# Side-chain replacements in a minibinder for a BON domain protein

Target, a BON domain protein from Urbifossiella limnaea (possibly one domain of it): MTGTAGVRTMNDCSVIVDLQPAVTAARQALAQTSYGWLQRVEVVLEAGRLVLRGEVPSFYLKQLAQVAVLALPDVPGLRNELRVTSGV

Starting binder, 92 residues: SQEEEEEEEEEARRRRARYLRRYLEANLELLREFLRREGEIPPEPKAEVKELMAAMEALLKRFSPSTAEAALRIQKKILRLFQKIDEARRRR

Here is the predicted structure of the unmutated complex.
Amino acid sequence: MTGTAGVRTMNDCSVIVDLQPAVTAARQALAQTSYGWLQRVEVVLEAGRLVLRGEVPSFYLKQLAQVAVLALPDVPGLRNELRVTSGV
Amino acid sequence: SQEEEEEEEEEARRRRARYLRRYLEANLELLREFLRREGEIPPEPKAEVKELMAAMEALLKRFSPSTAEAALRIQKKILRLFQKIDEARRRR
Repeated sequence: MTGTAGVRTMNDCSVIVDLQPAVTAARQALAQTSYGWLQRVEVVLEAGRLVLRGEVPSFYLKQLAQVAVLALPDVPGLRNELRVTSGV
Repeated sequence: SQEEEEEEEEEARRRRARYLRRYLEANLELLREFLRREGEIPPEPKAEVKELMAAMEALLKRFSPSTAEAALRIQKKILRLFQKIDEARRRR
């Protein structure tokens, strides 16, 4: 019975790894940009990864948001769900 | 010791390579989304994005430290191109 019931444990910790520091760091990275649109991006935790939500007016800004978050250490994974508006 | 320093340097290189691959793959997903949604993009910028995307895809198929650095240079070009596209859209 060596394959410890993996369902109940992750990395032998008694609790699920807390990913809230990654959310806080990502929010801070986006807030520190000079772009107001990026300061409004929502960062949430879903299924163990960071998810970016909100709207930006260009793919340039969508790409910048992704770059800022991926530059952080220990990012658990990233889904970029920002919607690019056509300027309407 | 020298051996310990060499192991740390090798691990740092592997860590950087994993980061660069994730980073480049994520950016390719954005390019695919961009091309799917931007049917009214002028032909010249659209063709340039497709060309740069194909070059990045080729480098990722043969991923190594040297191809990773070449792909980063392409990514920088793509970022500047997106900036130009964004500026052109705001002027229309």

The site centred on a helical stretch of the target, with aromatic F59 and Y60 at one end, polar K62, Q63 and Q66 in the middle, and aliphatic L64, V67 and L70 running toward the other end. Binder helix 1 lay along it, from Y19 against target L70 to F34 against target F59. Helix 3 of the binder used L79, F82, Q83 and D86 to cover the aromatic end and the adjoining target loop residue S58.

All structures and outcomes here are model predictions, untested by experiment. Each round was built on and compared with the best design so far, called the reference. Residues belong to the binder unless marked as the target's.

## Helix 1 along the target helix

Round 1 combined Y23I in helix 1 with R89L in helix 3. Following these replacements, the binder was predicted to bind far more tightly, and it became the reference. I23 kept the tyrosine's contacts with target V67 and L70 using a smaller, wholly nonpolar side chain. Where R89 had only grazed target S86, L89 rested against it and target F59. I85 and D86 also gained contacts with target F59, although L79 lost target Y60 and L64. Better burial of the phenylalanine may explain the gain, but neither replacement was tested alone.

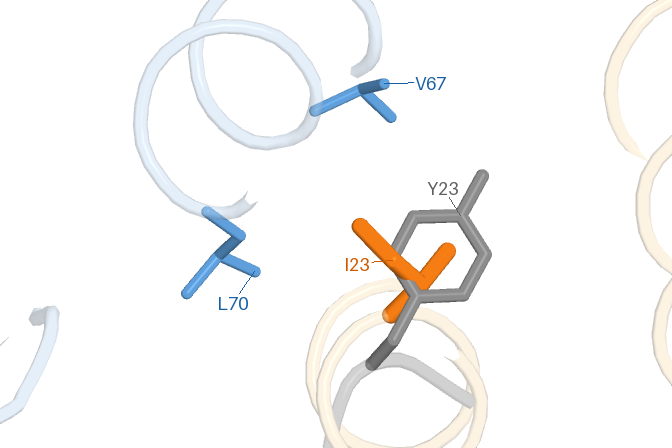
Y23I beside target V67 and L70, with the old side chain in gray, the new one in orange and target residues in blue. Each close-up shows one of several predicted models, with close polar atoms joined by dashes; the discussion ignores those that don't recur across predictions.

Round 2 paired R22Y in helix 1 with R92P at the C-terminus, and the variant was expected to associate less readily than the reference. R22 had lain against target V75 and hydrogen-bonded to its backbone, whereas Y22 simply leaned on target G77. P92 gave up a marginal contact with target V88, and I85 left target F59. The missing hydrogen bond was one plausible cost. Neither replacement was kept.

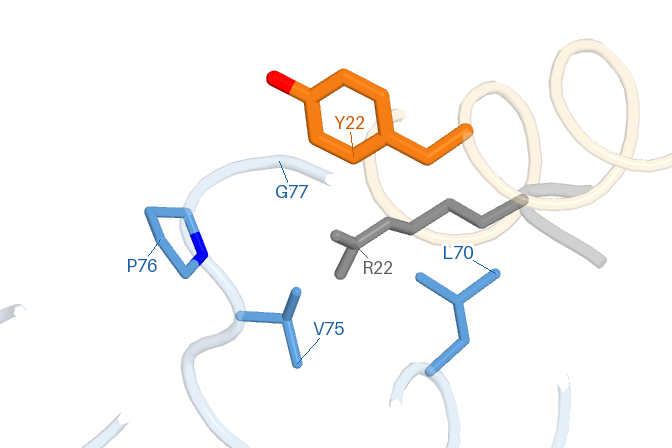
R22Y with target L70, V75, P76 and G77.

Round 3 made the single replacement L30Q in helix 1. In the model, it left the binder better at binding the target, and it was carried forward. The leucine had sat against target K62 and Q63, polar neighbours with which its side chain could not hydrogen-bond. Glutamine formed such a bond to target Q63, as did N27. Y19 and I23 lost hydrophobic packing while A26 and I78 gained contacts, so a better polar match probably tipped the balance.

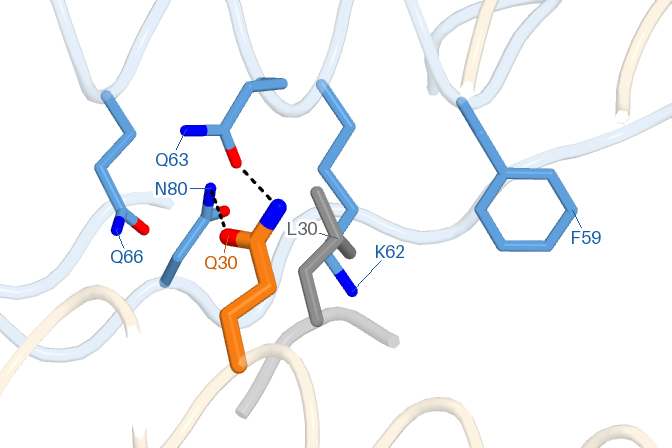
L30Q among target F59, K62, Q63, Q66 and N80.

## Around target F59, Y60 and Q63

Round 4 evaluated Q30N in helix 1 with L79V and D86N in helix 3, and the result was a far looser predicted binder. The shorter N30 bonded to target K62 instead of Q63. L79 had spanned target Y60, Q63, L64 and V67, but valine no longer reached the aliphatic pair. D86 had hydrogen-bonded to the backbone of target F59 and Y60, a role well suited to a carboxylate near the start of a helix, while neutral N86 only brushed target Y60. Any of these losses could have mattered, and the reference stood.

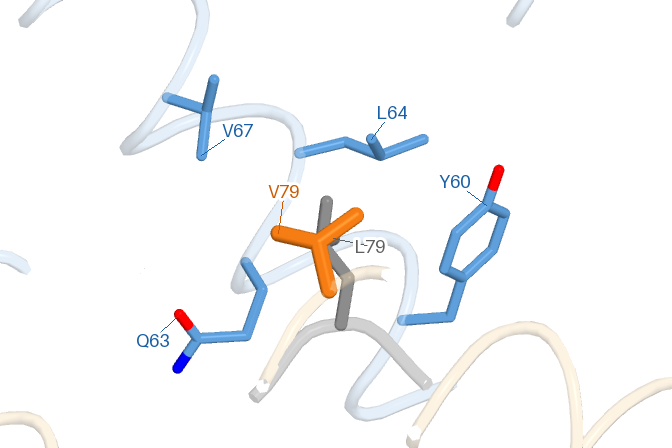
L79V facing target Y60, Q63, L64 and V67.

Round 5 introduced A12E and L31T, both in helix 1, which left the predicted strength of the interaction about the same. Position 12 made no lasting contact in either form, whereas T31, unlike the leucine, reached target F59. The binder shifted, forming a salt bridge from R16 to target D74 and bringing L20 and I23 onto target L70. In exchange, R22 released target V75 and A26 lost its backbone hydrogen bond to target Q66. Gains and losses apparently cancelled, and the pair was not adopted.

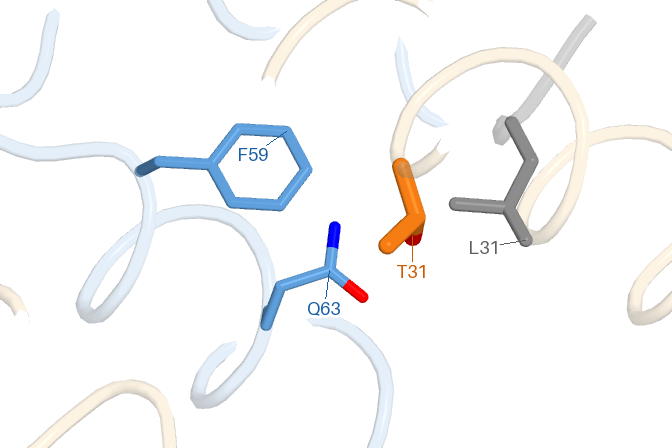
L31T near target F59 and Q63.

Round 6 tested F82H in helix 3. Once it was made, the modelled interaction was severely undermined. F82 had packed against target F59 and Q63, and histidine touched both of these as well as target Y60. However, helix 1 lost its hydrogen bonds to target V75 and Q66. The smaller, more polar ring was probably a poor partner for the aromatic patch, even though it remained in contact.

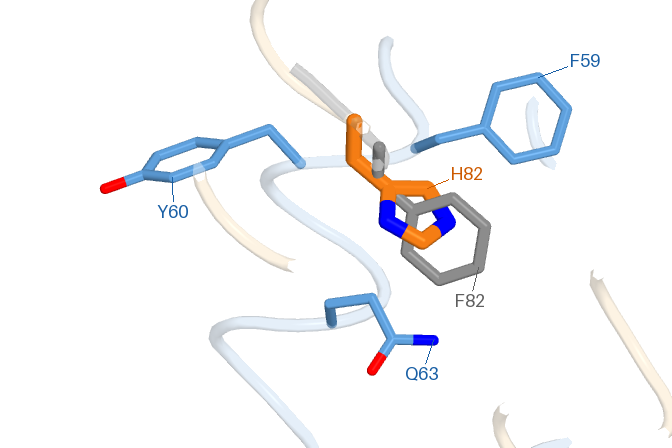
F82H with target F59, Y60 and Q63.

Round 7 combined A26S in helix 1 with F82V and D86W in helix 3. With these replacements, the binder was predicted to bind far less tightly. No reliable pose emerged, so only the original contacts could be interpreted. Serine added polarity where A26 had met target L70, valine removed the ring beside target F59, and tryptophan put bulk in place of the backbone-binding carboxylate. Their separate costs were unresolved.

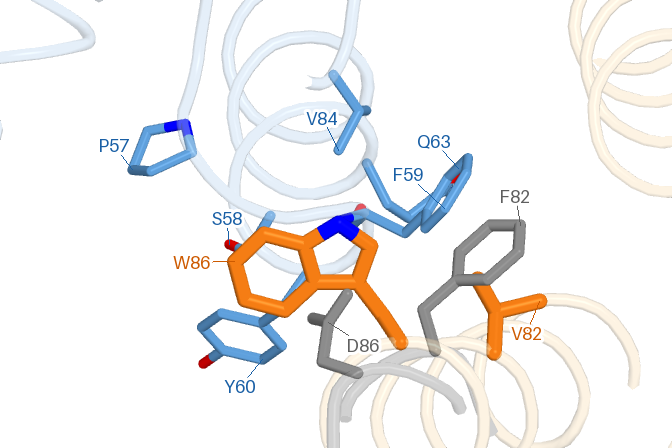
D86W and F82V, overlaid on the reference pose, near target S58, F59, Y60 and Q63.

## The flanks and the aromatic end

Round 8 placed R22K and E29K in helix 1, giving a variant expected to associate about as readily as the reference. K22 lost the arginine's hold on target V75 and sat near the like-charged target R49. K29 gave up the glutamate's salt bridges to target R49 and R79. The binder also moved, setting Y19 against target V75 and G77 and L20 against target L70, which may have offset the poorer electrostatics. The reference was unchanged.

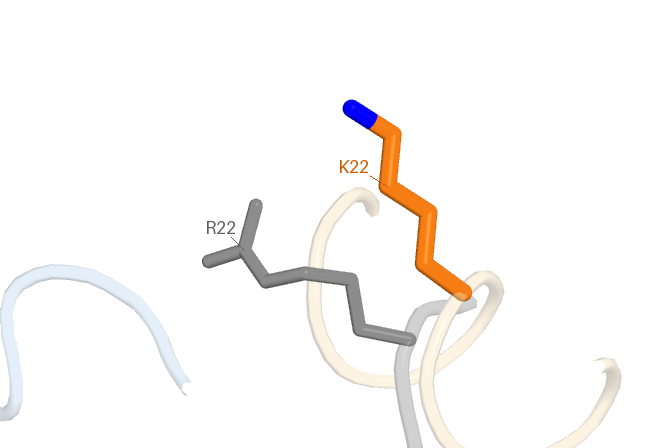
R22K, with the earlier binder superimposed on the variant's pose.

Round 9 joined E38F, in the loop after helix 1, to Q83D in helix 3. In the model, the pair left the binder far worse at binding the target. E38 had rested on target F59 and Q83 on target Y60, but the variant could not be placed with confidence. A short, charged aspartate may have covered the tyrosine poorly, or the added phenylalanine may not have fitted.

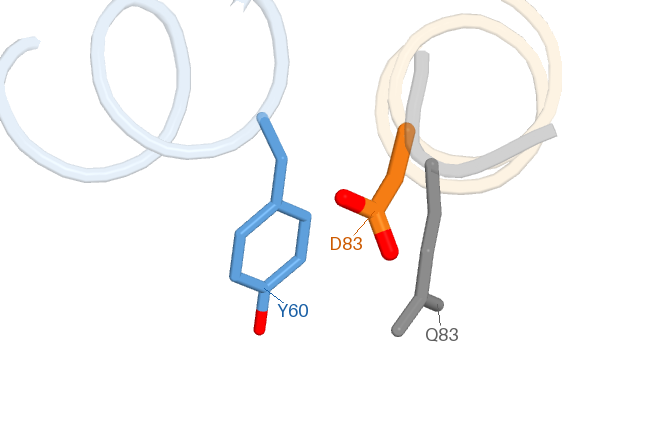
Q83D, overlaid on the reference pose, beside target Y60.

Round 10 evaluated I23S and F34M in helix 1 with L89G in helix 3, yielding a much looser binder by prediction. Position 23 stayed at the margin of target L70, and M34 still met target F59, though without an aromatic ring. G89 lost the leucine's contact with that same residue, and A26 separated from target Q66 and L70. Thinner cover over target F59 and glycine's tendency to destabilize helices were both plausible causes.

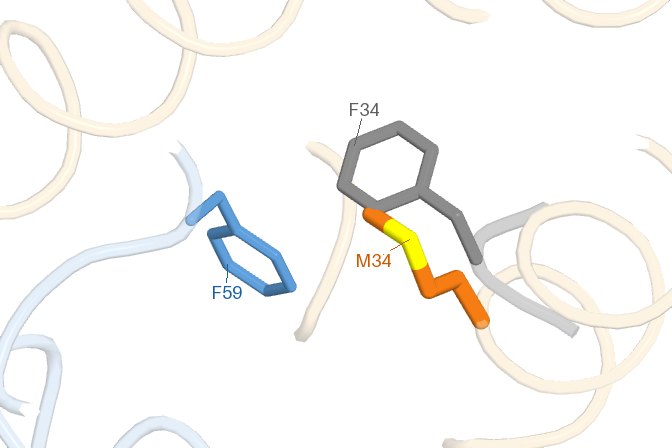
F34M beside target F59.

Round 11 made A26L and E33Y in helix 1 and D86A in helix 3. Together they greatly weakened the computed interaction, and the pose was too uncertain to read. Leucine needed more room than A26 had occupied beside target L70, tyrosine could not reproduce the salt bridge from E33 to target K62, and an alanine side chain could not bond to the target backbone as D86 had.

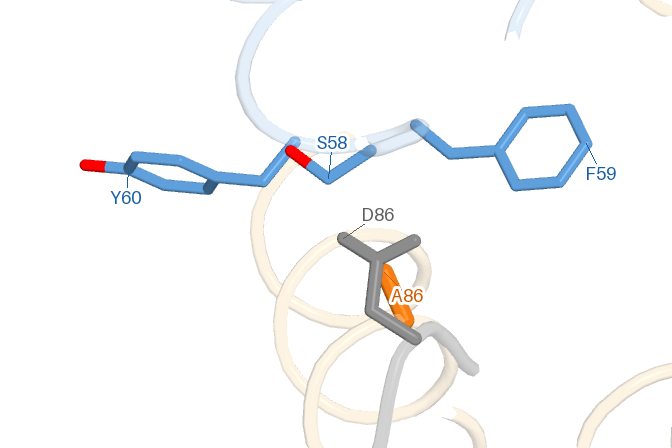
D86A, overlaid on the reference pose, with target S58, F59 and Y60.

Round 12 combined E29Y in helix 1 with L79I and D86I in helix 3. Once these were made, the predicted interaction was badly undermined, with no dependable placement of the binder. The variant lacked the carboxylates that had engaged target R49 and R79 and the backbone of target F59 and Y60. Isoleucine, which branches closer to the main chain than leucine, may also have fitted poorly against target L64 and V67.

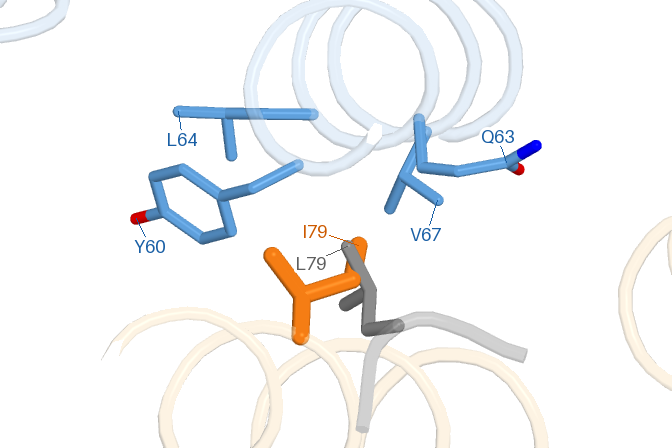
L79I with target Y60, Q63, L64 and V67.

## Helix 2 and the central contacts

Round 13 tested M56F in helix 2. Following this replacement, the binder was predicted to bind far less tightly. Neither side chain made steady contact with the target, and Y19 and I23 even gained packing on target L70, so the contacts did not explain the result. A rigid ring may have disturbed the packing of the binder's own helices.

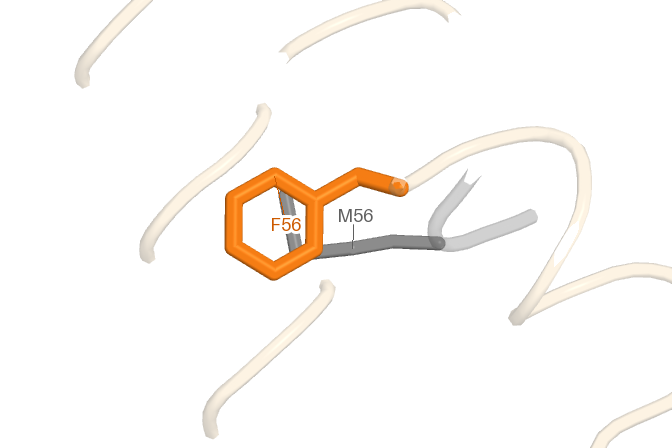
M56F in the binder.

Round 14 paired Q30I in helix 1 with Q75L in helix 3, and this variant was expected to associate less readily than the reference. I30 lay against target F59, K62 and Q63 but could not make the glutamine's hydrogen bond. L75, although more hydrophobic, lost the contact Q75 had made with target V67. The result agreed with round 3 in suggesting that position 30 preferred glutamine to an aliphatic residue, though Q75L may have contributed.

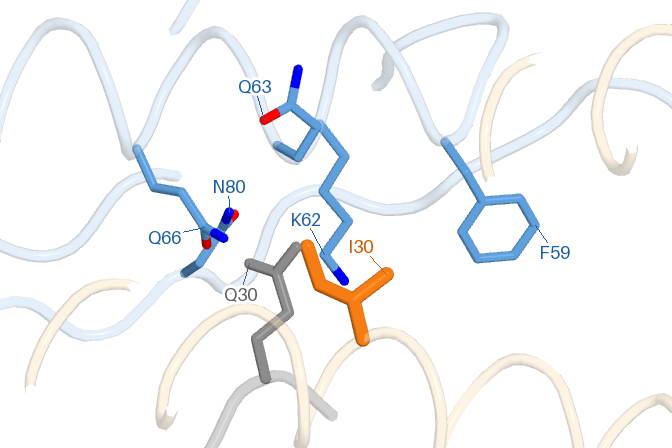
Q30I among target F59, K62, Q63, Q66 and N80.

Round 15 introduced F34K in helix 1 and Q83E in helix 3. In the model, they made the binder much worse at binding, and no trustworthy pose was found. F34 had covered target F59, and Q83 had covered target Y60. Both replacements put a charge where a neutral side chain had met a ring, and the cost of removing water from those charges was a possible explanation.

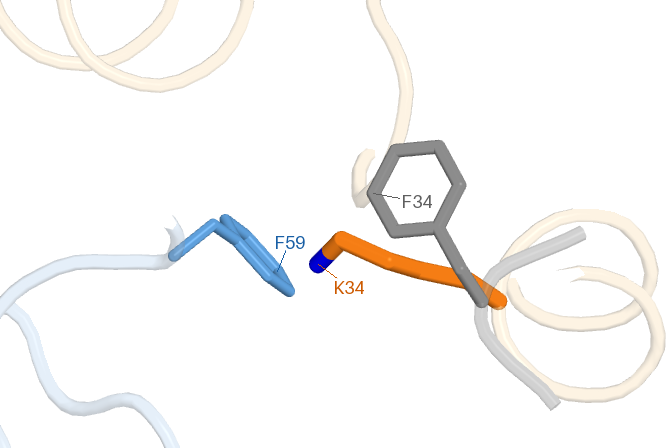
F34K, overlaid on the reference pose, beside target F59.

Round 16 evaluated E29A in helix 1 with L79I in helix 3, and the resulting binder was computed to be far looser. A29 lost the salt bridges to target R49 and R79, while I79 kept target Y60 but left target Q63, L64 and V67. Because round 8 had tolerated the loss of those salt bridges, the altered shape at position 79 was the likelier cause, although that earlier variant had bound in a shifted pose.

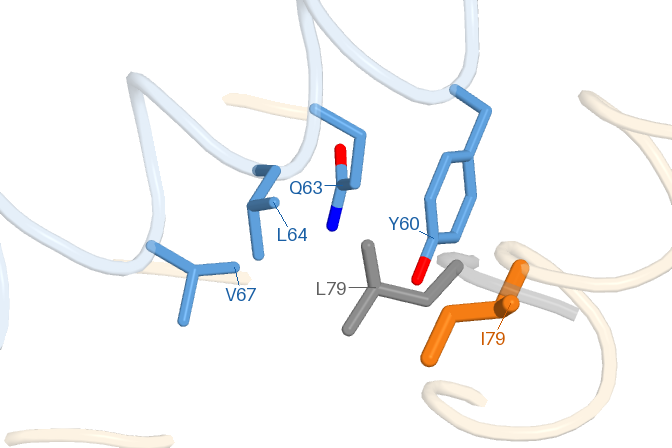
L79I facing target Y60, Q63, L64 and V67.

## The edge near target L70 and the adjoining helix face

Round 17 made Y19R alone, in helix 1, and it weakened the predicted interaction. Y19 had only skimmed target L70, A71 and L72. Arginine settled against target A71 and hydrogen-bonded to its backbone, but packing was lost between R22 and target V75, A26 and target L70, and L79 and target V67. The new bond apparently did not repay those losses.

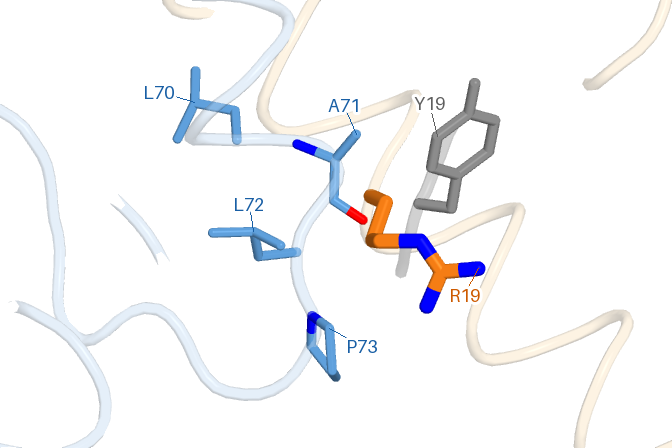
Y19R near target L70, A71, L72 and P73, with the earlier binder superimposed on the variant's pose.

Round 18 combined E33D in helix 1 with L79G and F82H in helix 3. Once they were made, the modelled interaction was severely undermined, and the binder's position was uncertain. Aspartate shortened the side chain that had paired with target K62, and glycine removed the leucine that had stretched from target Y60 to V67. F82H had already been very costly alone, so the effects of the other two could not be judged.

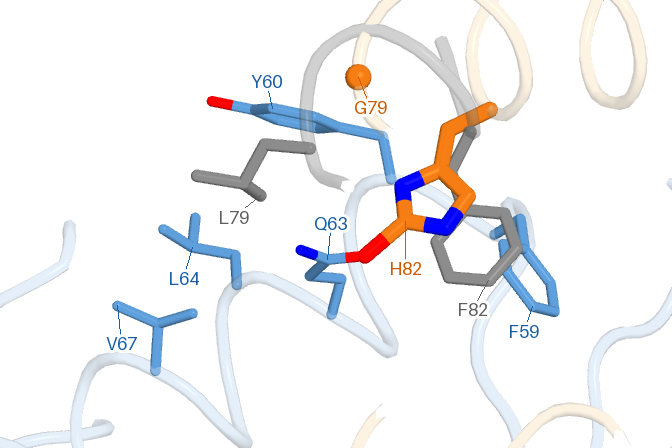
F82H and L79G with target F59, Y60, Q63, L64 and V67.

Round 19 brought together Y19R and L31T in helix 1 and R90A in helix 3. Following these replacements, the binder was predicted to bind more tightly, and it became the reference. Where Y19 had made only glancing contacts, R19 hydrogen-bonded to the backbone of target V75 and lay against target P76. T31 gained target F59, while position 90 remained off the interface. The binder shifted and, as in round 5, R16 paired with target D74 and L20 and I23 met target L70, at the expense of the hydrogen bonds from R22 and A26. T31 may have favored a pose that offered arginine a better partner than in round 17, but a contribution from R90A could not be excluded.

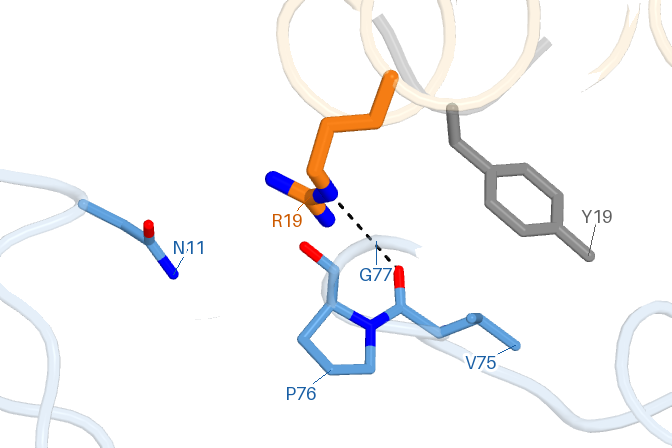
Y19R near target N11, V75, P76 and G77, with the earlier binder superimposed on the variant's pose.

## The complete interface

The round 19 design was the best overall, carrying Y19R, Y23I, L30Q, L31T, R89L and R90A. Its interface was modelled with confidence, and its predicted binding was far better than that of the starting binder.

Final sequence: SQEEEEEEEEEARRRRARRLRRILEANLEQTREFLRREGEIPPEPKAEVKELMAAMEALLKRFSPSTAEAALRIQKKILRLFQKIDEALARR

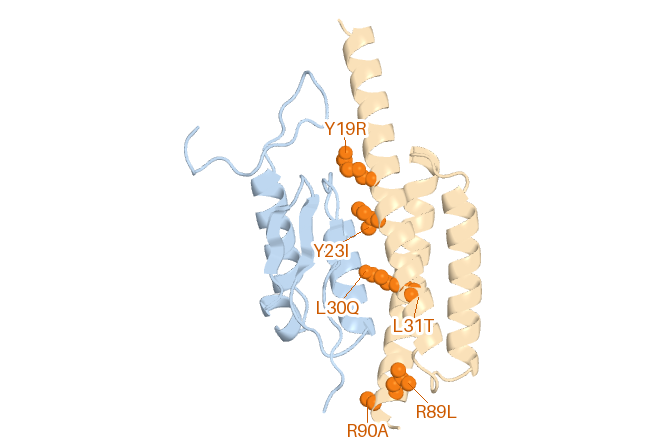
The final complex, with the target in pale blue, the binder in pale orange and side chains that differ from the start as orange spheres.

At the target's aromatic end, the predictions favored neutral, closely fitting cover: T31, F34 and F82 on target F59, and F82 and Q83 on target Y60. They also favored leucine at 79, reaching across to target L64 and V67, and aspartate at 86, beside target S58 and Y60. Every variant altered at 34, 79, 82, 83 or 86 fared far worse, although only position 82 was tested alone.

In the polar middle, the predictions favored hydrogen-bonding amides. Glutamine outperformed leucine at 30, and in the final pose it bonded to the backbone of target N80 while N27 engaged target Q63. Toward the other end, they favored aliphatic L20 and I23 on target L70, with R16 and R19 on the target loop from D74 to P76. Arginine at 19 was favored only in combination with L31T and R90A.

The predictions argued against making F82 polar, shortening or rebranching L79, removing the D86 carboxylate, adding charges at 34 and 83, and placing phenylalanine at 56, even though that position lay outside the interface.